Nanobody edits against a Nostocales membrane protein

A glutamine in a loop of the target, within reach of CDR1, CDR2 and CDR3 of the starting nanobody, marked the site. The target was a membrane protein from Nostocales, possibly one domain of it. All structures and changes in binding here came from computation, and none was measured.

Target: METQGSSSSKPLIAPGIFLGVGFSGFFDGIVLHQILQWHHMLSNVKPLFTVANIDLNTVWDGLFHAFDFVMTFTGVILLWRAGERDDVIWAPNTFFGSMLIGAGMFDVIEGIIDHQILGIHHVKSGPNQLAWDLGFLAFGATLIIIGRVIQTKEKKS

Starting nanobody: QVKLEESGGGSVQAGGSLRLSCAASGHLFFAPQMGWFRQVPGKEREGVARILTLNGQTWYADSVRDRFTISQDNAKNTVYLQMNSLKLEDTAIYYCTLLQQTLGFFPGYKLVWGQGTQVTVSS

Structure prediction before any mutation:
Amino acid sequence: METQGSSSSKPLIAPGIFLGVGFSGFFDGIVLHQILQWHHMLSNVKPLFTVANIDLNTVWDGLFHAFDFVMTFTGVILLWRAGERDDVIWAPNTFFGSMLIGAGMFDVIEGIIDHQILGIHHVKSGPNQLAWDLGFLAFGATLIIIGRVIQTKEKKS
Amino acid sequence: QVKLEESGGGSVQAGGSLRLSCAASGHLFFAPQMGWFRQVPGKEREGVARILTLNGQTWYADSVRDRFTISQDNAKNTVYLQMNSLKLEDTAIYYCTLLQQTLGFFPGYKLVWGQGTQVTVSS
Repeated sequence: METQGSSSSKPLIAPGIFLGVGFSGFFDGIVLHQILQWHHMLSNVKPLFTVANIDLNTVWDGLFHAFDFVMTFTGVILLWRAGERDDVIWAPNTFFGSMLIGAGMFDVIEGIIDHQILGIHHVKSGPNQLAWDLGFLAFGATLIIIGRVIQTKEKKS
Repeated sequence: QVKLEESGGGSVQAGGSLRLSCAASGHLFFAPQMGWFRQVPGKEREGVARILTLNGQTWYADSVRDRFTISQDNAKNTVYLQMNSLKLEDTAIYYCTLLQQTLGFFPGYKLVWGQGTQVTVSS
């Protein structure tokens, strides 16, 4: 029986997930918080009706971007370390599947926190608030499912 | 570089109405948040209403909800504050504002102020 090295693509999972979280978080922070200004980190609890609250939300938006930076940087470091190993199968399916899982995890976790803990989604008025919240969670769940499917396609390449 | 010019202030009896206007010039069209603050002498400036110019979403302070309406003219970078059922406590200097994002490594926001327009409500 020949002995093959125990090579695996599993070391690509963690870097993928971290990068997926970080990029999805940067999308939220840059597009939704800064460009569109649909919401800010504390805008439900500290409404933008005082200068002090605007300043506080600015600080917390910055802290959110710092989180996104740490996640992305960690993902880059882990990817570099995986690249230094000679027992890693460099499988695009595993890596990009993991990135979709990470992005979907961010969307689902952020959506739940916004609804249940911070109440940020309750700031959006009208009956469409629930539909938007459910659609966002469904989108995140879909990303996780698609990412898992892509991640497990190794025998089809 | 962004300049805000208010108009429409004046005196009115309690229960009356006024309409304030604010034109922005030298501005970016994406993602500015415009609104109104007011200042009663001896007090801090307080937010009254705000609007996201791209999607029209609005927010109101509890003290003016159902009496004031903020709206916009999409083509002219102009926002309006319709003030109905005015009360004595609405007497203040009303400032148009723009919440502008700054560029940089961390997110930043700059609140741009107009010169203010006096609104006086008398009995």

Residues were numbered sequentially along each chain, without an antibody scheme. Every candidate was built on the reference, the best design so far, and compared with it. Edits were always to the binder.

Candidate 1. The edit was proline 107 to phenylalanine in CDR3, where the proline packed against the target's Gln34, Asp61, Gly62 and His65. It was predicted to preserve affinity, and the reference stayed. The phenylalanine lay against His65 and hydrogen-bonded to Gln34 through its backbone, perhaps offsetting the packing it gave up.

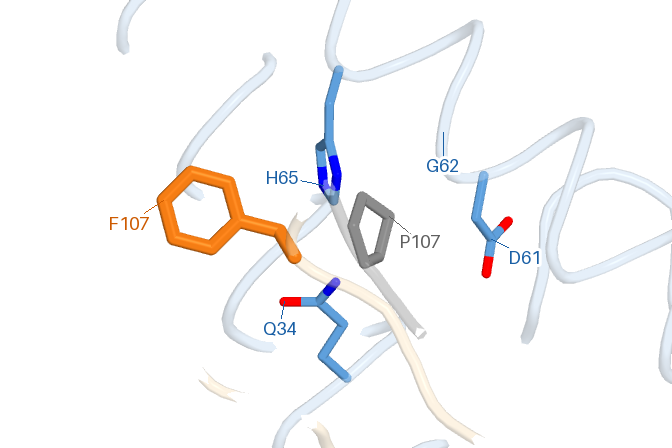
Proline 107 to phenylalanine near target Gln34, Asp61, Gly62 and His65, with the old side chain gray, the new one orange and target residues blue. Only one of the repeated predictions is pictured each time, with dashes for its possible hydrogen bonds; a bond that most other predictions lack is treated as absent in the text.

Candidate 2. Alanine 31, which grazed the target's Ile35 and Gln37 from CDR1, was changed to serine. The variant was predicted to bind as well as the reference and was not kept. The serine made no lasting contact, so its hydroxyl apparently added nothing.

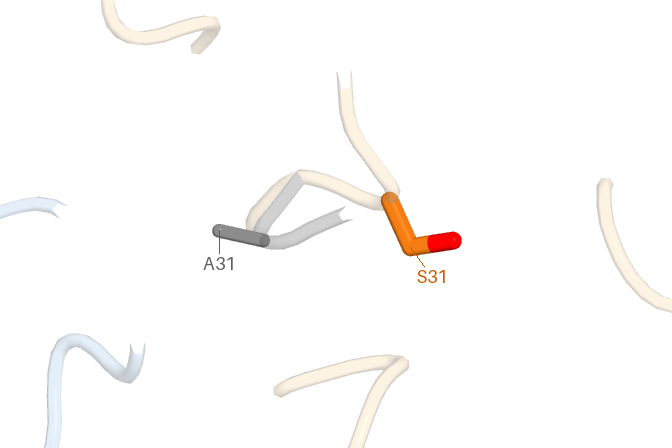
Alanine 31 to serine, with the old binder overlaid on the new pose and no target residue close enough to draw.

Candidate 3. Alanine 31 to serine was paired with leucine 52 to glycine. The CDR2 leucine rested on the target's Gln37 and Trp38. When the pair was modeled, the complex was destabilized, and both edits were dropped. No reliable pose emerged. Since the serine alone had been neutral, losing the leucine's hydrophobic packing was the likely cause.

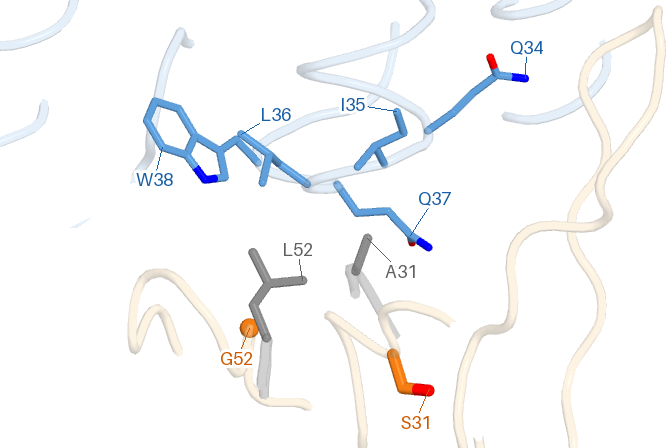
Leucine 52 to glycine and alanine 31 to serine, near target Ile35, Gln37 and Trp38.

Candidate 4. Leucine 52, on the same target residues, was changed to phenylalanine. Set against the reference, its predicted binding was inferior, and the leucine stayed. Again the binder could not be placed with confidence. Hydrophobicity alone seemed insufficient here, although no contacts were available to show why.

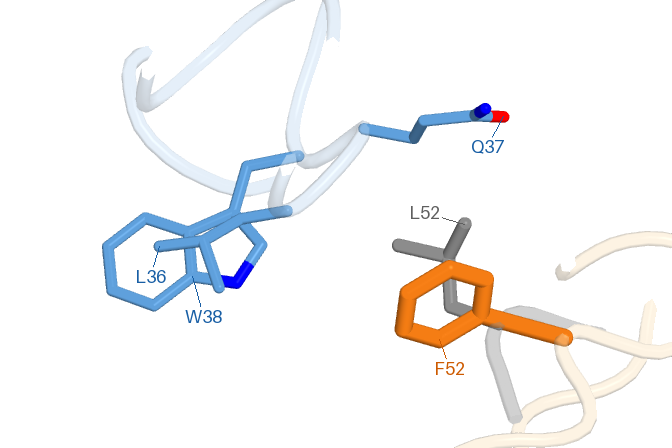
Leucine 52 to phenylalanine beside target Leu36, Gln37 and Trp38.

Candidate 5. The edit was asparagine 55 to glycine in CDR2, where the asparagine brushed the target's Trp38. It was predicted to enhance affinity and became the reference. The glycine held no steady contact, while binder Leu99 gained packing on target Gln37. Glycine may have eased the loop's shape, but the contacts did not clearly explain the gain.

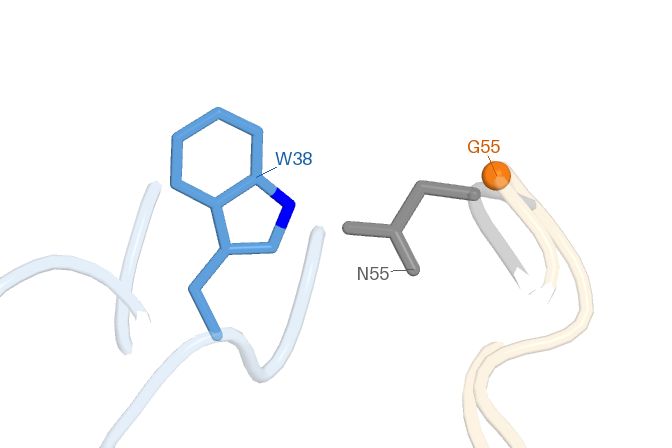
Asparagine 55 to glycine near target Trp38.

Candidate 6. Leucine 99 to glutamine and phenylalanine 106 to tyrosine were combined in CDR3. The leucine packed on target Gln37 and bonded to it through the backbone, and the phenylalanine lay on target His65 and Ala66. The variant was predicted to be a far worse binder and was discarded. It had no dependable pose. Both edits added polarity at packing positions, a plausible cost, but neither could be blamed individually.

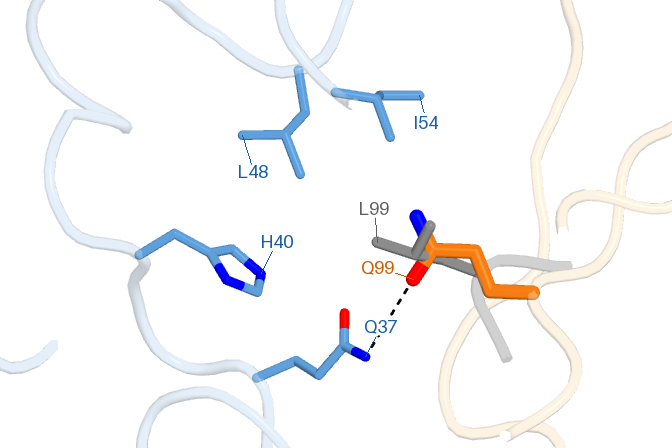
Leucine 99 to glutamine among target Gln37, His40, Leu48 and Ile54.

Candidate 7. Glutamine 101 in CDR3, which leaned on target Gln34, was changed to tyrosine. In the model the complex was stabilized, and this became the reference. The tyrosine packed on target Gln37 and His40, probably offering a broad face to their flat polar groups. Its backbone and that of binder Ala31 bonded to Gln37, replacing bonds from binder Gln33 and Leu99.

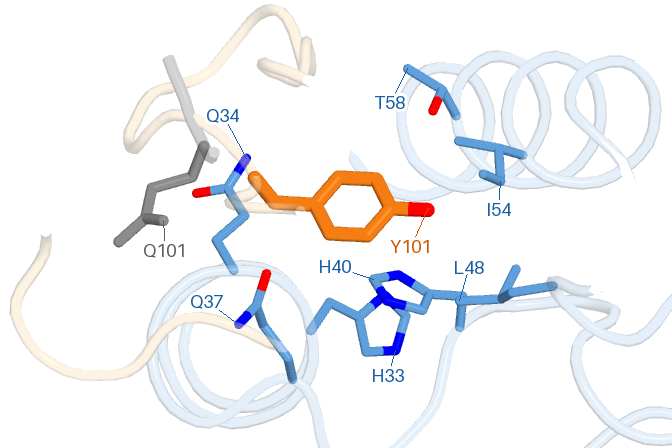
Glutamine 101 to tyrosine near target Gln34, Gln37 and His40.

Candidate 8. Glycine 108, at the fringe of target Thr58 in CDR3, was changed to histidine. Computed binding was indistinguishable from that of the reference, which stayed. The histidine also only skimmed Thr58, suggesting a position with room but little to grip.

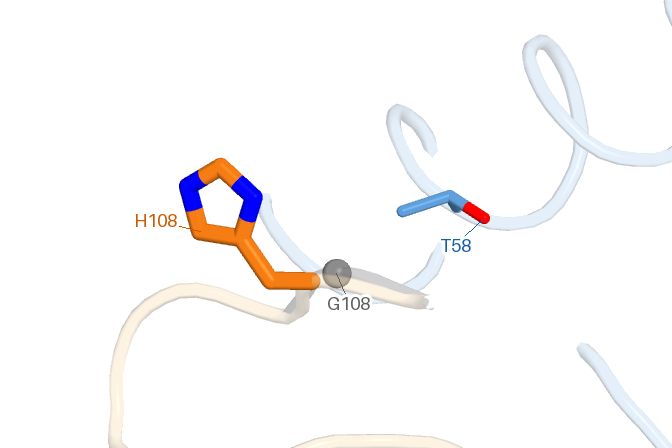
Glycine 108 to histidine beside target Thr58.

Candidate 9. The edits were tyrosine 101 to serine and leucine 103 to isoleucine, both in CDR3. The tyrosine engaged target Gln37 and His40, and the leucine packed on target Ile35. The pair was predicted to preserve affinity and was not adopted. The serine hydrogen-bonded to the backbone of target Gln34, and the isoleucine still met Ile35. The new bond may have compensated for the lost ring.

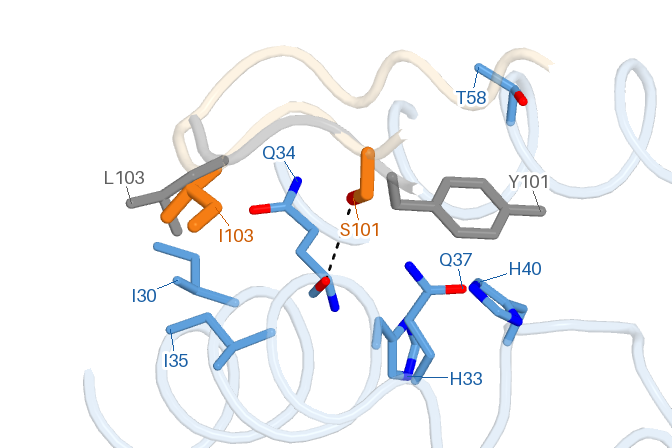
Tyrosine 101 to serine and leucine 103 to isoleucine, near target Gln34, Ile35, Gln37 and His40.

Candidate 10. Leucine 52 to tyrosine came with tyrosine 109 to serine. The leucine sat on target Gln37 and Trp38, while the CDR3 tyrosine covered target Ile54, Asp55 and Thr58 and hydrogen-bonded to Asp55. The variant was predicted to bind far worse than the reference and was dropped. Tyr52 kept the packing and bonded to Trp38 and the target's Leu36 backbone, but Ser109 reached only Thr58. Lost helix coverage was a plausible cause, though a ring at 52 had also fared poorly before.

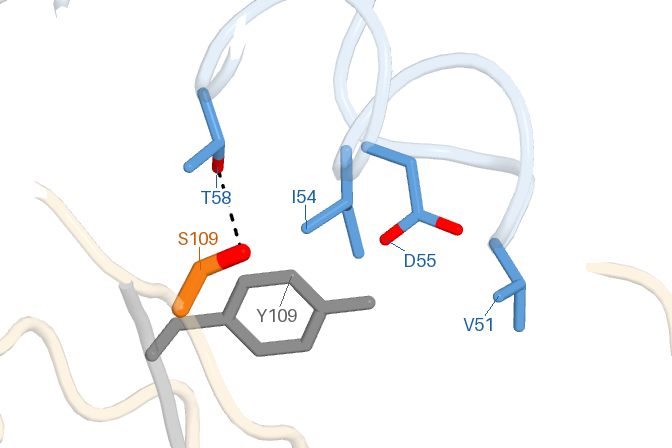
Tyrosine 109 to serine beside target Val51, Ile54, Asp55 and Thr58.

Candidate 11. Phenylalanine 105 in CDR3 was changed to histidine. It had packed against target Phe26, His65 and Phe69, with a backbone bond to His65. The modeled complex was strongly destabilized, and the phenylalanine stayed. The histidine kept no persistent contact. Its smaller, more polar ring probably suited this aromatic patch poorly.

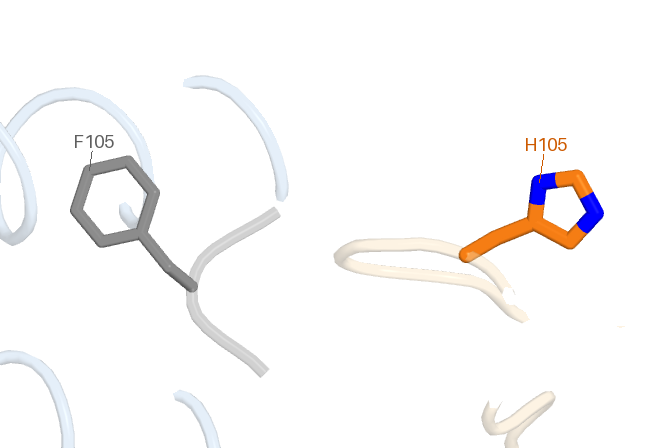
Phenylalanine 105 to histidine, with the old binder overlaid on the new pose and no target residue close enough to draw.

Candidate 12. The edits were proline 32 to aspartate in CDR1 and proline 107 to valine in CDR3. The first proline grazed target Gln37, and the second packed on target Asp61 and Gly62. Predicted binding was superior, and the pair entered the reference. The aspartate had no steady partner, whereas the valine spanned target Thr58, Asp61, Gly62 and His65. Binder Phe106 gained a backbone bond to target Gln34. A compact branched side chain may have fitted the helix well beside its glycine, but neither edit was tested alone.

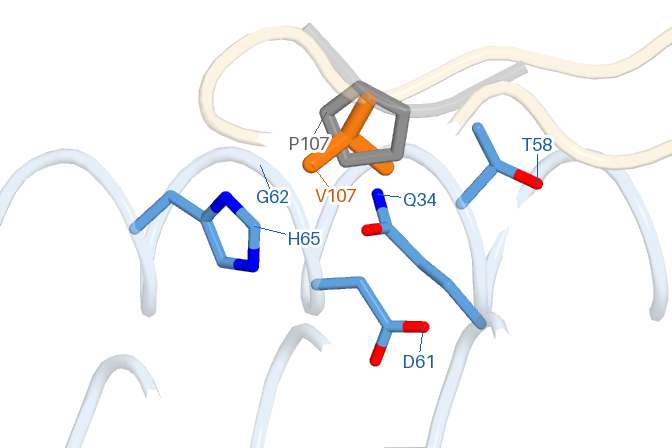
Proline 107 to valine against target Thr58, Asp61, Gly62 and His65.

Candidate 13. The edit was glycine 55 to asparagine, a reversal at a position with no steady target contact. It was predicted to preserve affinity, and the glycine stayed. The asparagine found no partner either, so glycine's earlier advantage perhaps depended on the rest of the design.

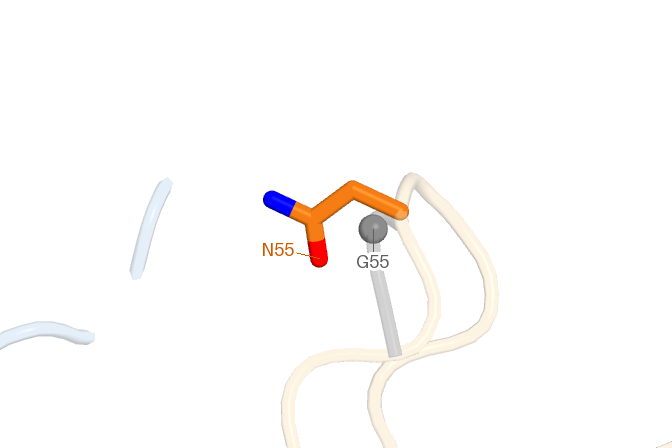
Glycine 55 to asparagine, with no target residue close enough to draw.

Candidate 14. Aspartate 32, which made no lasting target contact, was changed to alanine. The variant was predicted to be as good a binder as the reference and was not kept. The alanine only brushed target Gln37, suggesting that the negative charge was dispensable.

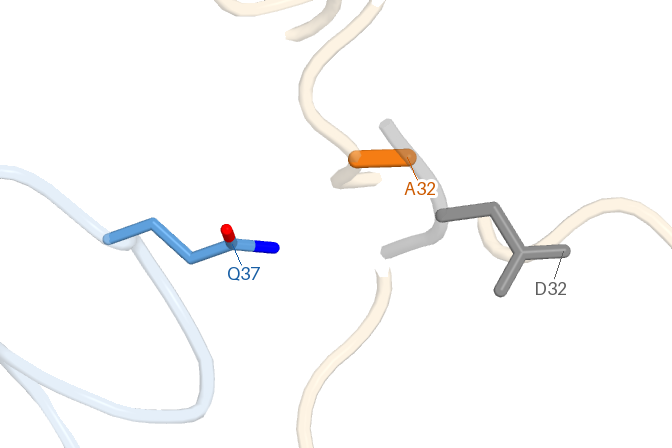
Aspartate 32 to alanine near target Gln37.

Candidate 15. Aspartate 32 to alanine was combined with leucine 103 to isoleucine. The aspartate lacked a partner, and the leucine rested on target Ile35. When these were modeled, the complex was essentially unaffected, and the reference stood. The alanine grazed target Gln37 and the isoleucine kept the Ile35 contact, so either aliphatic shape appeared adequate at 103.

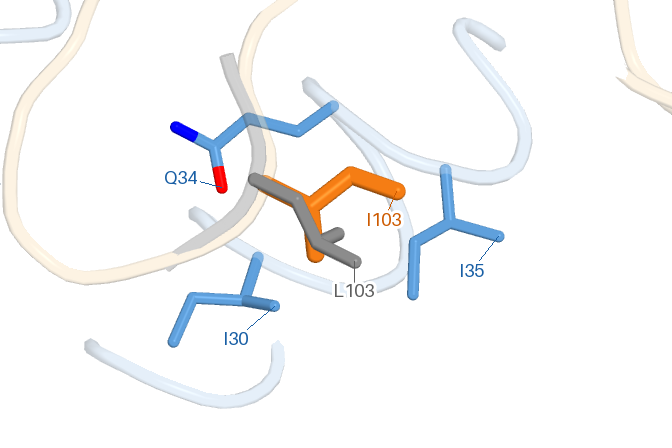
Leucine 103 to isoleucine near target Ile30, Gln34 and Ile35.

The best design was candidate 12, carrying proline 32 to aspartate, asparagine 55 to glycine, glutamine 101 to tyrosine and proline 107 to valine. It was predicted to bind far better than the start, with a confidently modeled interface.

Final nanobody: QVKLEESGGGSVQAGGSLRLSCAASGHLFFADQMGWFRQVPGKEREGVARILTLGGQTWYADSVRDRFTISQDNAKNTVYLQMNSLKLEDTAIYYCTLLQYTLGFFVGYKLVWGQGTQVTVSS

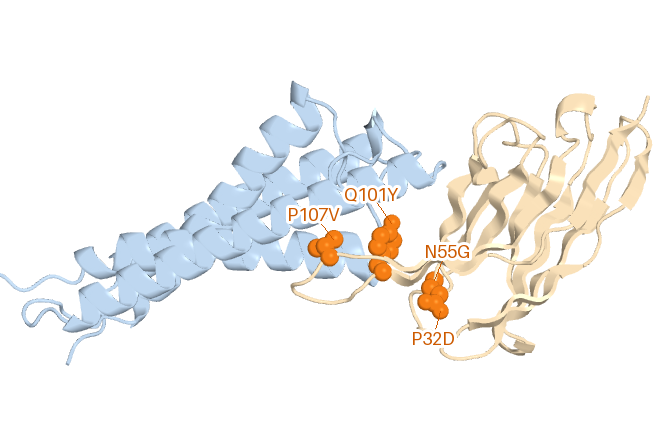
The final complex, with the target pale blue, the binder pale orange and side chains that differ from the start as orange spheres.

The predictions favored a CDR3 that combined hydrophobic packing with backbone hydrogen bonds to the target's Gln34 and His65. The clearest side-chain preference was binder Phe105 against target Phe26 and Phe69. The best design also placed compact Val107 by target Gly62, Tyr109 along target Ile54, Asp55 and Thr58, and an aliphatic residue at 103 on target Ile35. Target Gln37 took hydrogen bonds from binder Ala31 and Gln33 and packing from Tyr101, although serine at 101 was tolerated alongside Ile103. Leucine was favored at binder position 52, beside the target's Leu36 to Trp38 stretch. Framework contacts with target Phe49, Thr50 and Val51 persisted but were never tested.

Binder positions 31, 32, 55 and 108 offered some latitude. The predictions argued against histidine at 105 and glycine or phenylalanine at 52. They also disfavored, as pairs, added polarity at 99 and 106, and tyrosine at 52 with serine at 109.